# Editing a nanobody against nitrous-oxide reductase

The surface of nitrous-oxide reductase covered by this nanobody consisted mostly of loops. It offered a nonpolar patch of valine, proline, isoleucine, methionine and phenylalanine, alongside charged side chains and exposed backbone. All structures and outcomes here came from computed predictions of the interface, not from measurements.

Target sequence: MTTGATAAWTRRRWLKAALAAAAPAALGLGTYHAAAAPRQVVIKMTVKRFEFSKKVIVVKKGVPVVIEITSLDVPHGFAVPDFHARAEIVMPGKVAQVRFTPDKIGEFQYLCDIFCGEGHEKLEGRLIVRV

Starting nanobody: QWQLVESGGGLVQAGGSLRLSCTASGFNWFKDADGWYRQTAGNEREWVAFITTSGRHYYADSVKGRFTISRDNAKNTVYLQMNSLKPEDTAVYYCAAERDSTYTSSWGQGTPVTVSS

Computed backbone of the complex, before any changes:
């Protein structure tokens, strides 16, 4: 007769196993709490006639970005049009900060937006925003 | 398109003064840093002075203490007051501004300044 004894014995084994399996789930909760808050990314670069020291910047959607930029020669600009962020001016020997949080994925441009001479229009870089 | 027009250049003796004006037409006036450059024959244009949207002033070392940049936003005009002029200041003076809507730069036509000794 398999019904009564087998079922009751099997149920107690399953209940004990189910309770033991629940303990690992409780341990898993600790790992799920790690590093939930967004982190800031600081990107340091220089500009001169007619290039940025970084031609490609890769960032994550939703993560705040701080660009720290200085000029090696003349006054320059720095702008990220698609995220409405710019420096007022980038002076030689001084660090300008430009802050934005990318809210869309894709490839975008950053550029010099203060005229700096013949070649100014080539003074650009790529901003890649990914997950 | 918007345009920049420089004026106020001319011939002046060393130690004299001139006031240059840069008047702009169109939508994208003076939202960015605006400035003066100058150029002698055969050389790159060099920056002279800049004024920012917040009103900060910046000068090349060669003109500090002699030149003053200012802005009148009601007239869409940037000025360069040049005092104690030297023969080395002889150049064509250009103002430059960046249009914020297109991020396209423009020069004015230039205004020649000659400083005789």
């Amino acid at each position: 007769m398999t019904t009564g004894a087998t079922a009751a014995w099997t149920r107690r084994r399953w209940l004990k196993a189910a309770l033991a399996a629940a303990a690992p789930a409780a341990l898993g909760l600790g790992t799920y709490h790690a590093a939930a808050a967004p982190r800031q990314v600081v990107i340091k670069m220089t500009v001169k006639r007619f290039e940025f020291s970084k031609k490609v910047i890769v960032v994550k959607k939703g993560v705040p970005v701080v660009i720290e930029i200085t000029s090696l020669d003349v006054p320059h600009g720095f702008a990220v049009p698609d995220f409405h962020a710019r420096a007022e001016i980038v002076m030689p020997g001084k660090v300008a900060q430009v802050r934005f949080t990318p809210d869309k994925i894709g490839e975008f441009q950053y550029l010099c937006d203060i005229f700096c001479g013949e070649g100014h229009e080539k003074l650009e870089g790529r901003l890649i925003v990914r997950v | 398109q918007w345009q920049l027009v420089e004026s106020g250049g001319g011939l002046v003796q060393a130690g004299g003064s001139l006031r240059l004006s840069c008047t702009a037409s169109g939508f994208n006036w003076f939202k960015d840093a605006d400035g003066w450059y100058r150029q002698t024959a055969g050389n790159e244009r060099e920056w002279v002075a800049f004024i920012t949207t917040s009103g900060r002033h910046y000068y090349a070392d060669s003109v500090k203490g002699r030149f003053t940049i200012s802005r009148d936003n009601a007239k869409n005009t940037v000025y360069l007051q040049m005092n104690s002029l030297k023969p080395e200041d002889t150049a064509v003076y250009y103002c430059a501004a960046e249009r914020d809507s297109t991020y396209t730069s423009s020069w004015g036509q230039g205004t020649p300044v000659t400083v005789s000794s």

Numbering runs sequentially along each chain and follows no antibody scheme. At the start, the binder's Trp47, Phe50 and Tyr58 together covered the target's Val74, Pro75, Ile89, Met91 and Ile114, while the binder's Tyr37 and Trp107 met target Phe115. Each round edited the parent sequence, meaning the best design so far, and edits were carried forward only when predicted binding improved.

## Round 1: Phe50Glu + Ser54Val

Against the parent sequence, Phe50Glu + Ser54Val was predicted to lose on binding. In the binder's CDR2, Phe50 had rested on target Pro75, Ile89 and Ile114, and Ser54 had hydrogen-bonded to target Glu88. The variant could not be placed reliably. A carboxylate probably suited the nonpolar patch poorly, and valine had no hydroxyl to offer.

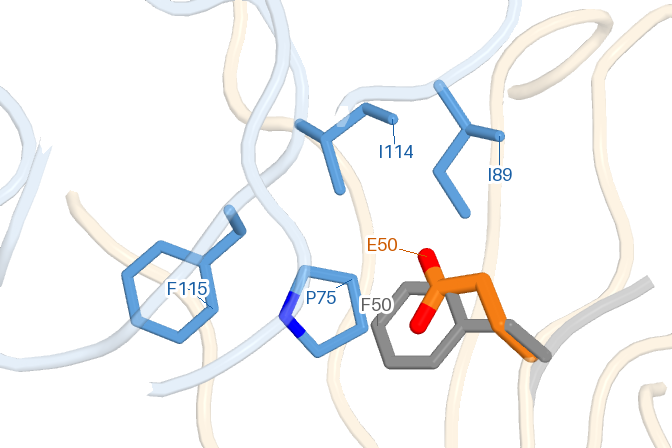
Phe50Glu is shown with the old side chain in gray, the new one in orange, and target Pro75, Ile89, Ile114 and Phe115 in blue. These views use one predicted model apiece and draw its polar contacts as dashes; the text follows the consensus of the predictions, so the two can differ.

## Round 2: Lys31Gln + Asp32Gln + Tyr58Ile

The modelled complex bearing Lys31Gln + Asp32Gln + Tyr58Ile was looser than the parent's. In CDR1, Lys31 had made no lasting contact, but Asp32 had formed a salt bridge with target Arg86. CDR2's Tyr58 had covered target Ile89 and Met91. No dependable pose emerged, leaving the lost charge and the lost ring both possible causes.

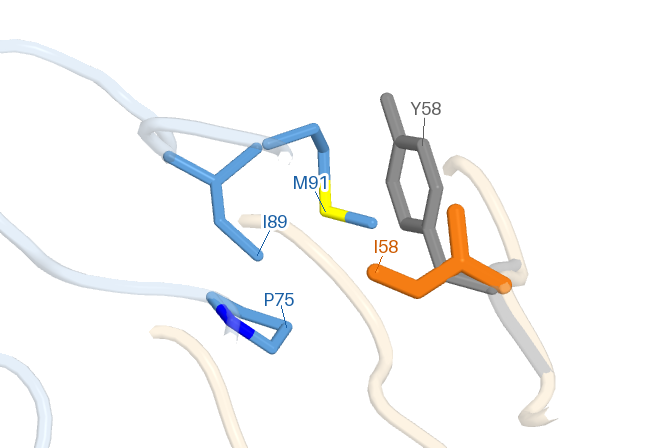
Tyr58Ile is overlaid on the parent's pose beside target Pro75, Ile89 and Met91.

## Round 3: Asp32Tyr + Ala33Pro

The Asp32Tyr + Ala33Pro variant was predicted to be about as good a binder as the parent sequence, which stayed in place. Binder Tyr32 gave up the salt bridge without finding a steady partner. Binder Ala33 had leaned on target Ile114, whereas proline only grazed target Arg86 and Glu88. The pose shifted, and binder Trp107 lost its hydrogen bond to target Glu118. These losses did not explain the tie.

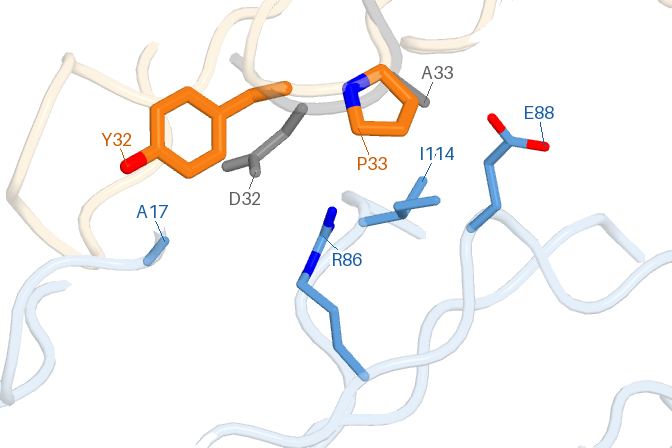
Asp32Tyr + Ala33Pro appears with target Ala17, Arg86, Glu88 and Ile114, the old binder laid onto the new pose.

## Round 4: Asp32Tyr + Tyr58Ile

Given Asp32Tyr + Tyr58Ile, expected binding was greatly diminished. The binder's salt bridge to target Arg86 and its ring over target Ile89 and Met91 were removed, and the new contacts were uncertain. Because Asp32Tyr had been tolerated beside Ala33Pro, suspicion fell on Tyr58Ile, although that edit was never tested alone.

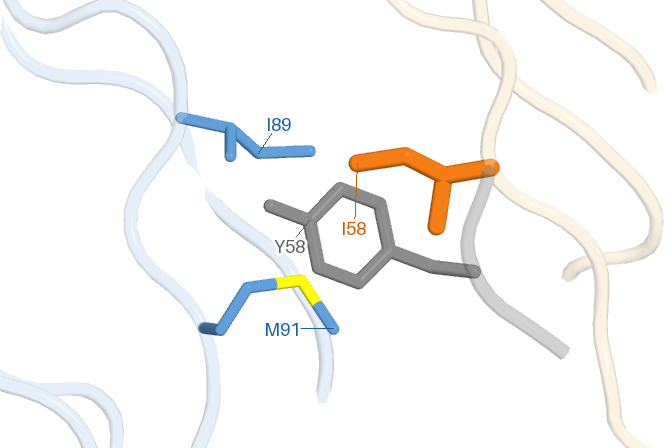
Tyr58Ile is drawn with target Ile89 and Met91.

## Round 5: Phe50Ser + Tyr103Ile

With Phe50Ser + Tyr103Ile present, the binder's hold was predicted to loosen. CDR3's Tyr103 had lain against target Leu111 and Asp113, and binder Phe50 against the nonpolar patch. The variant's placement was unresolved, but replacing both rings with smaller side chains plausibly left less surface buried.

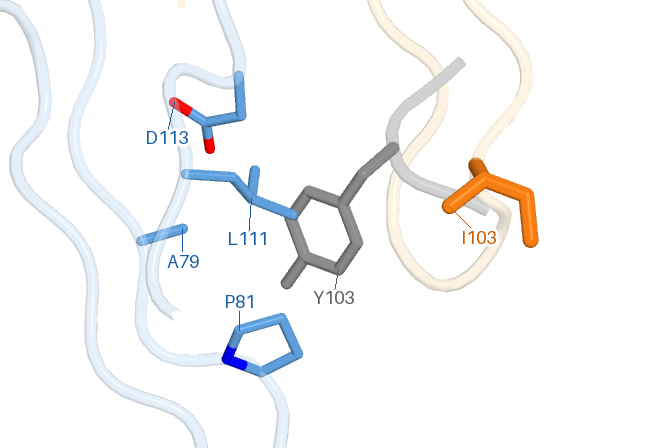
Tyr103Ile is overlaid on the parent's pose near target Ala79, Pro81, Leu111 and Asp113.

## Round 6: Phe50Val + Thr52Gln

When Phe50Val + Thr52Gln was applied, computed binding went down sharply. Binder Thr52 had hydrogen-bonded to target Glu88 while nestling against it and Ile89. With no trustworthy pose, the explanation remained an inference: valine, although nonpolar, lacked phenylalanine's reach, and glutamine may have been too long for threonine's niche.

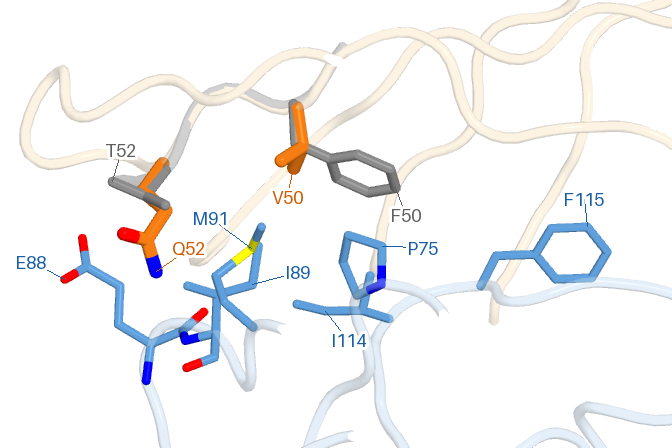
Phe50Val + Thr52Gln is overlaid on the parent's pose among target Pro75, Glu88, Ile89, Met91, Ile114 and Phe115.

## Round 7: Asp32Lys + Thr52Lys

Asp32Lys + Thr52Lys lost to the parent sequence on predicted binding. Binder Lys32 had no stable contact in place of the salt bridge, and binder Lys52 touched target Glu88 without threonine's hydrogen bond. In a shifted pose, the binder gained hydrogen bonds from Tyr58 to target Glu88 and from Arg99 to the backbone of target Cys112. However, its Ala33 and Ala96 left target Ile114 and Phe115, and its Glu98 stopped bonding to target His120. The gains apparently did not cover the losses.

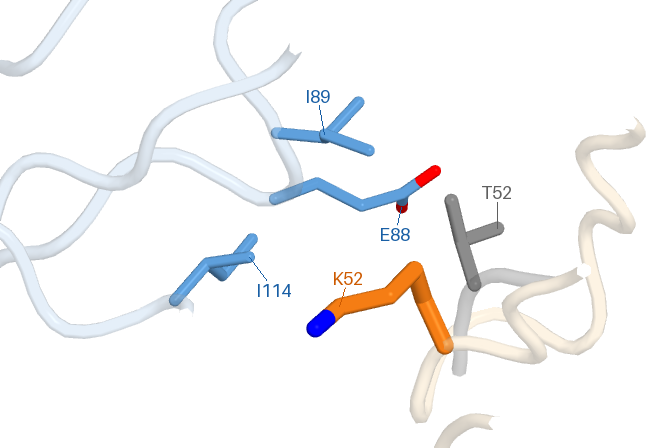
Thr52Lys is shown beside target Glu88, Ile89 and Ile114.

## Round 8: Arg56Tyr + Tyr58Val

The complex with Arg56Tyr + Tyr58Val was predicted to be looser than with the parent sequence. Binder Arg56 had only brushed target Glu88, so removing the neighbouring ring from target Ile89 and Met91 seemed the likelier cause. The variant's structure was too uncertain to confirm this.

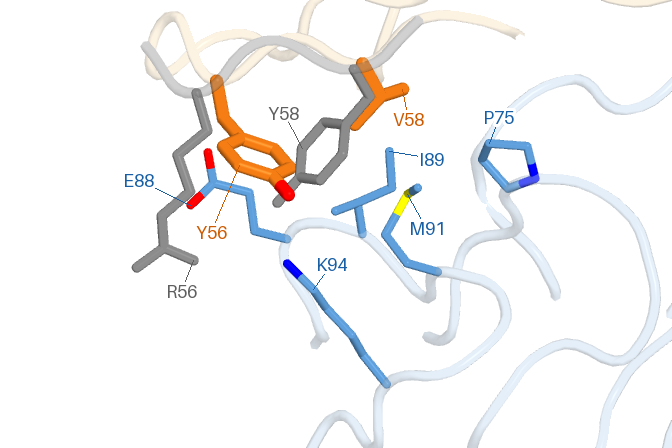
Arg56Tyr + Tyr58Val is drawn with target Pro75, Glu88, Ile89, Met91 and Lys94.

## Round 9: Phe50Glu + Thr52Tyr + Tyr103Trp

The Phe50Glu + Thr52Tyr + Tyr103Trp variant was modelled as a far worse binder than the parent sequence. It put charge where a ring had met the nonpolar patch, and enlarged the side chains that had faced target Glu88 and Leu111. No clear binding arrangement emerged. The cost of burying a charge and steric crowding could both have contributed.

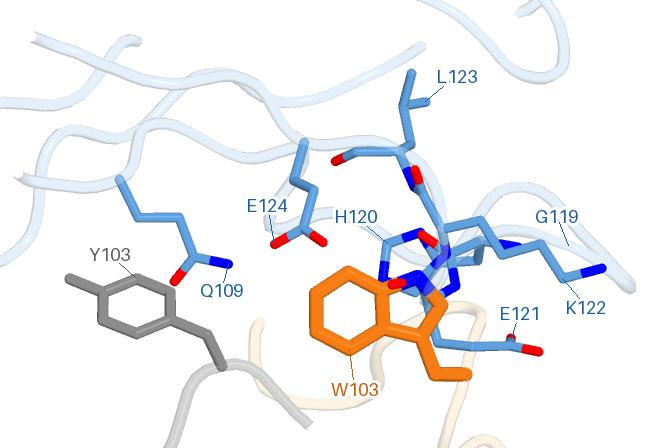
Tyr103Trp is overlaid on the parent's pose with target Gln109 and Gly119 through Glu124.

## Round 10: Tyr58Asp + Tyr103Arg

With Tyr58Asp + Tyr103Arg, binding was expected to be much diminished. These binder tyrosines had covered target Ile89, Met91 and Leu111, nonpolar side chains that offer little compensation for stripping water from a charge. Arginine might in principle have paired with target Asp113, but no reliable pose supported that.

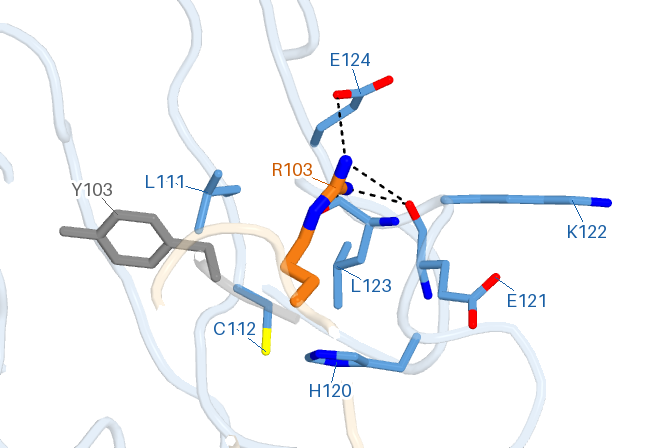
Tyr103Arg appears with target Leu111, Cys112 and His120 through Glu124.

## Round 11: Thr52Tyr + Ser54Arg

Once Thr52Tyr + Ser54Arg was present, the binder's predicted hold loosened. Both original side chains had offered hydroxyls to target Glu88 from close to the backbone. The replacements could also donate hydrogen bonds, but were probably too long to keep that geometry. Their actual contacts could not be established.

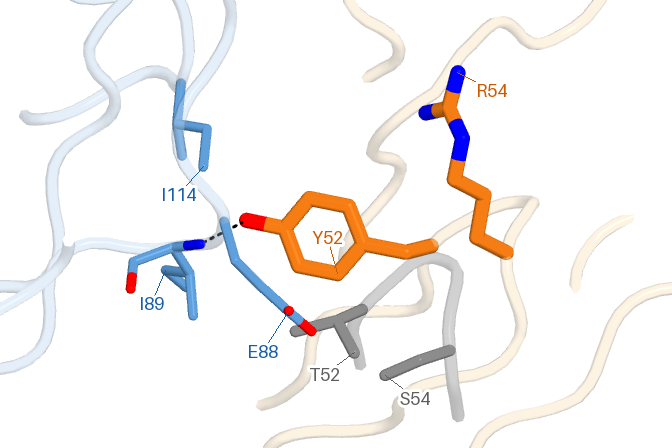
Thr52Tyr + Ser54Arg is shown with target Glu88, Ile89 and Ile114.

## Round 12: Ser54Arg + Tyr58Lys

Applying Ser54Arg + Tyr58Lys sent computed binding steeply down. The binder gave up a hydroxyl at target Glu88 and a ring over target Ile89 and Met91, and settled into no convincing pose. As in rounds 7 and 11, positive charge near that glutamate seemed a poor substitute for fit.

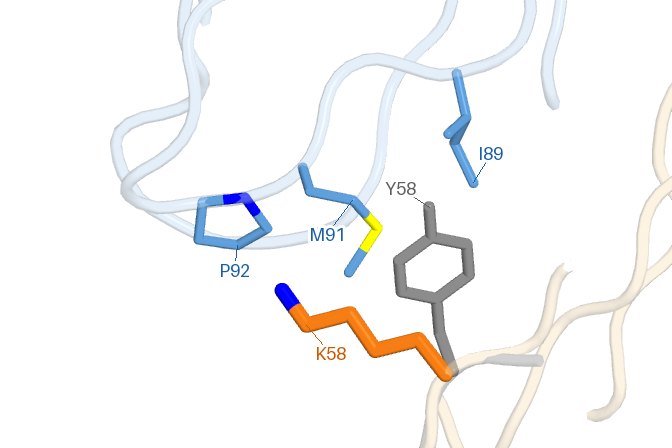
Tyr58Lys is overlaid on the parent's pose beside target Ile89, Met91 and Pro92.

## Round 13: Asp32His + Thr53Phe

Against the parent sequence, Asp32His + Thr53Phe was predicted to win on binding, and both edits were carried forward. Binder Asp32 had paired with target Arg86 but also sat near the like charge of target Asp113. Histidine hydrogen-bonded to target Arg86 and the backbone of Ala87 and Glu88, and pressed against target Arg86, Glu88 and Ile114.

Binder Thr53 had skimmed target Glu88, whereas phenylalanine made no persistent contact. Elsewhere, binder Glu98 lost its bond to target His120. The contacts suggested that histidine helped by adding hydrogen bonds and relieving repulsion, but neither edit was isolated.

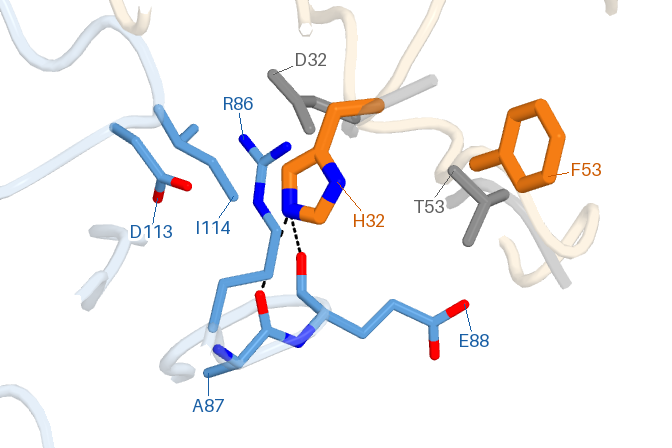
Asp32His + Thr53Phe is drawn with target Arg86, Ala87, Glu88, Asp113 and Ile114.

## Round 14: Asp100Phe + Ser105Thr

The modelled complex bearing Asp100Phe + Ser105Thr was tighter than the parent's, and this CDR3 variant became the parent sequence. Binder position 100 only grazed target Arg86, before and after. Binder Ser105 had rested on target Phe115 and hydrogen-bonded to target His120, while threonine merely brushed Phe115. The contacts did not account for the gain.

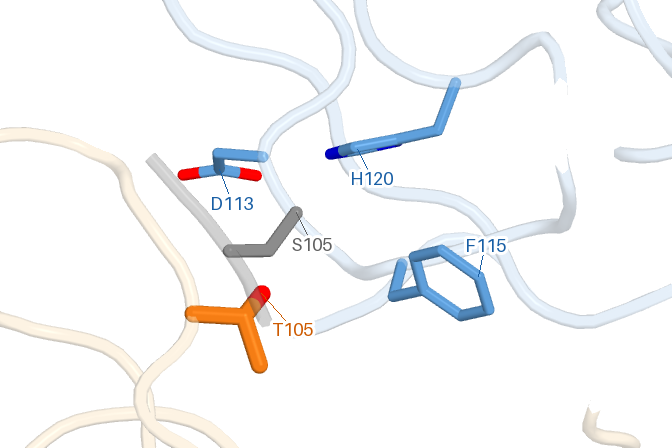
Ser105Thr appears beside target Asp113, Phe115 and His120.

## Round 15: Arg56Tyr + Thr105Leu

The Arg56Tyr + Thr105Leu variant was computed to bind about as well as the parent sequence and was not kept. Leucine made fuller contact with target Phe115, while tyrosine lost arginine's faint touch on target Glu88. Binder Ala33 reached target Ile89, and binder Glu98 gained a salt bridge to target Arg86 but also approached target Asp113. Attraction and repulsion may have cancelled.

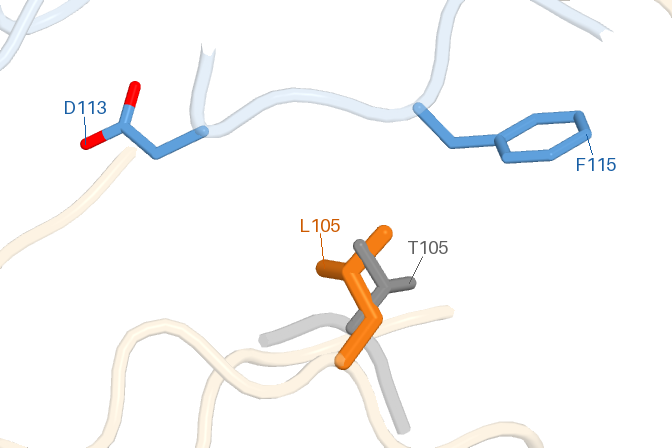
Thr105Leu is shown with target Asp113 and Phe115.

## Round 16: Phe100His + Tyr103Ser

Given Phe100His + Tyr103Ser, expected binding was essentially unaltered, so the parent sequence stood. Binder Tyr103 had covered target Ala79, Pro81, Leu111 and Asp113, whereas serine made only glancing contacts. Meanwhile, binder His100 settled onto target Arg86 and Asp113, and binder Glu98 regained its bond to target His120. These additions may have offset the missing tyrosine.

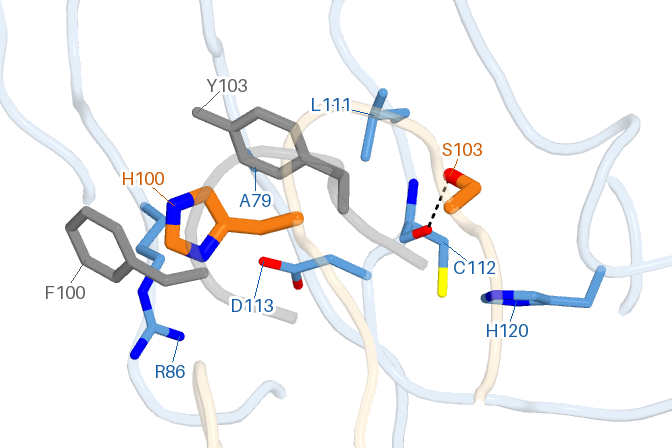
Phe100His + Tyr103Ser appears with target Ala79, Arg86, Leu111, Cys112, Asp113 and His120, the old binder laid onto the new pose.

## Round 17: Arg56Ser + Glu98Ser + Phe100Arg

With Arg56Ser + Glu98Ser + Phe100Arg present, the binder's hold was predicted to tighten, and all three edits entered the parent sequence. Binder Glu98 had lain against target Asp113 and Ile114, which serine touched only lightly. Binder Ser56 had no steady partner, and binder Arg100, like phenylalanine, just grazed target Arg86. Removing a carboxylate beside target Asp113 offered a plausible explanation, though the edits arrived together.

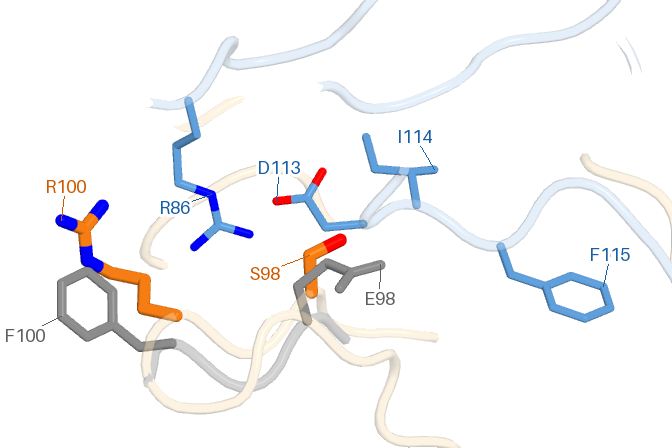
Glu98Ser + Phe100Arg is drawn with target Arg86, Asp113, Ile114 and Phe115.

## Round 18: Ser56Arg + Ser98Glu

When Ser56Arg + Ser98Glu was applied, predicted binding went down, so the serines stayed. Binder Arg56 again brushed target Glu88, and binder Glu98 returned to target Asp113 and Ile114. Because binder Arg100 was unchanged, this reversal showed that at least one serine edit mattered. It fitted the idea of repulsion between carboxylates without separating the two positions.

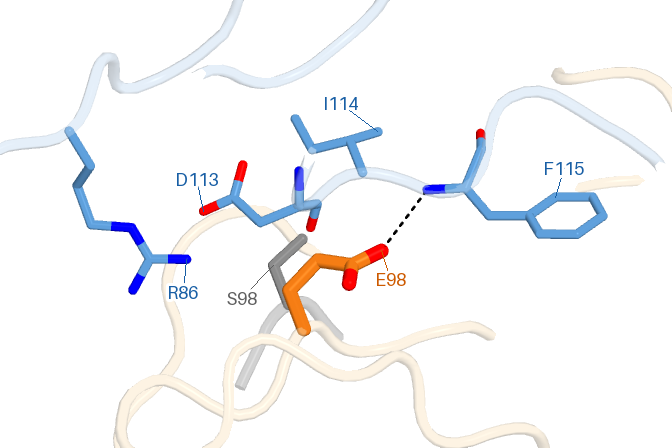
Ser98Glu is shown with target Arg86, Asp113, Ile114 and Phe115.

## Asp32His + Thr53Phe + Arg56Ser + Glu98Ser + Asp100Arg + Ser105Thr

The best design overall came from round 17 and included the surviving edits of rounds 13 and 14. Its predicted binding was far better than the starting nanobody's, and its interface was modelled with confidence.

Final sequence: QWQLVESGGGLVQAGGSLRLSCTASGFNWFKHADGWYRQTAGNEREWVAFITFSGSHYYADSVKGRFTISRDNAKNTVYLQMNSLKPEDTAVYYCAASRRSTYTTSWGQGTPVTVSS

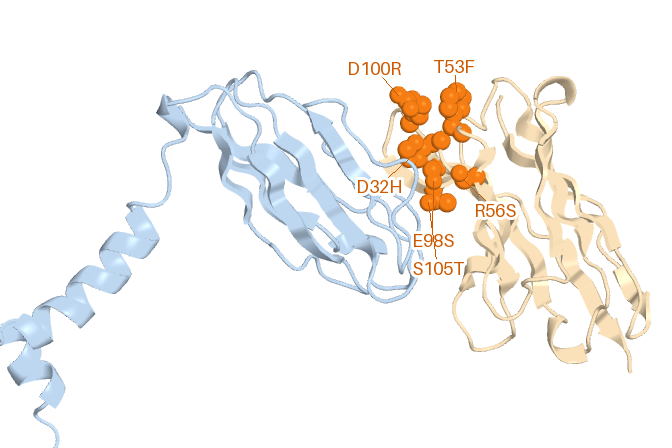
The whole final complex is shown with the target in pale blue, the binder in pale orange, and side chains that differ from the start as orange spheres.

## What this target wants from a binder

The predictions favored aromatic rings at binder positions 50 and 58, covering target Pro75, Ile89, Met91 and Ile114, and small hydroxyl side chains at 52 and 54, bonding to target Glu88. Every variant that altered one of these positions fared worse, although always with accompanying edits. The unedited framework also carried the modelled interface: binder Trp47 covered target Val74, Pro75 and Met91, binder Tyr37 and Trp107 held target Phe115, and binder Glu44 paired with target Arg49.

Near target Arg86 and Asp113, the favored binder had a hydrogen-bonding histidine at 32, a small neutral residue at 98 and no acid at 100, all preferences inferred from combined edits. Binder Tyr103 supplied broad packing, though serine was tolerated there alongside His100. Overall, the predictions argued against acidic side chains near target Asp113, long side chains at binder positions 52 and 54, and smaller or charged replacements for the rings at 50 and 58.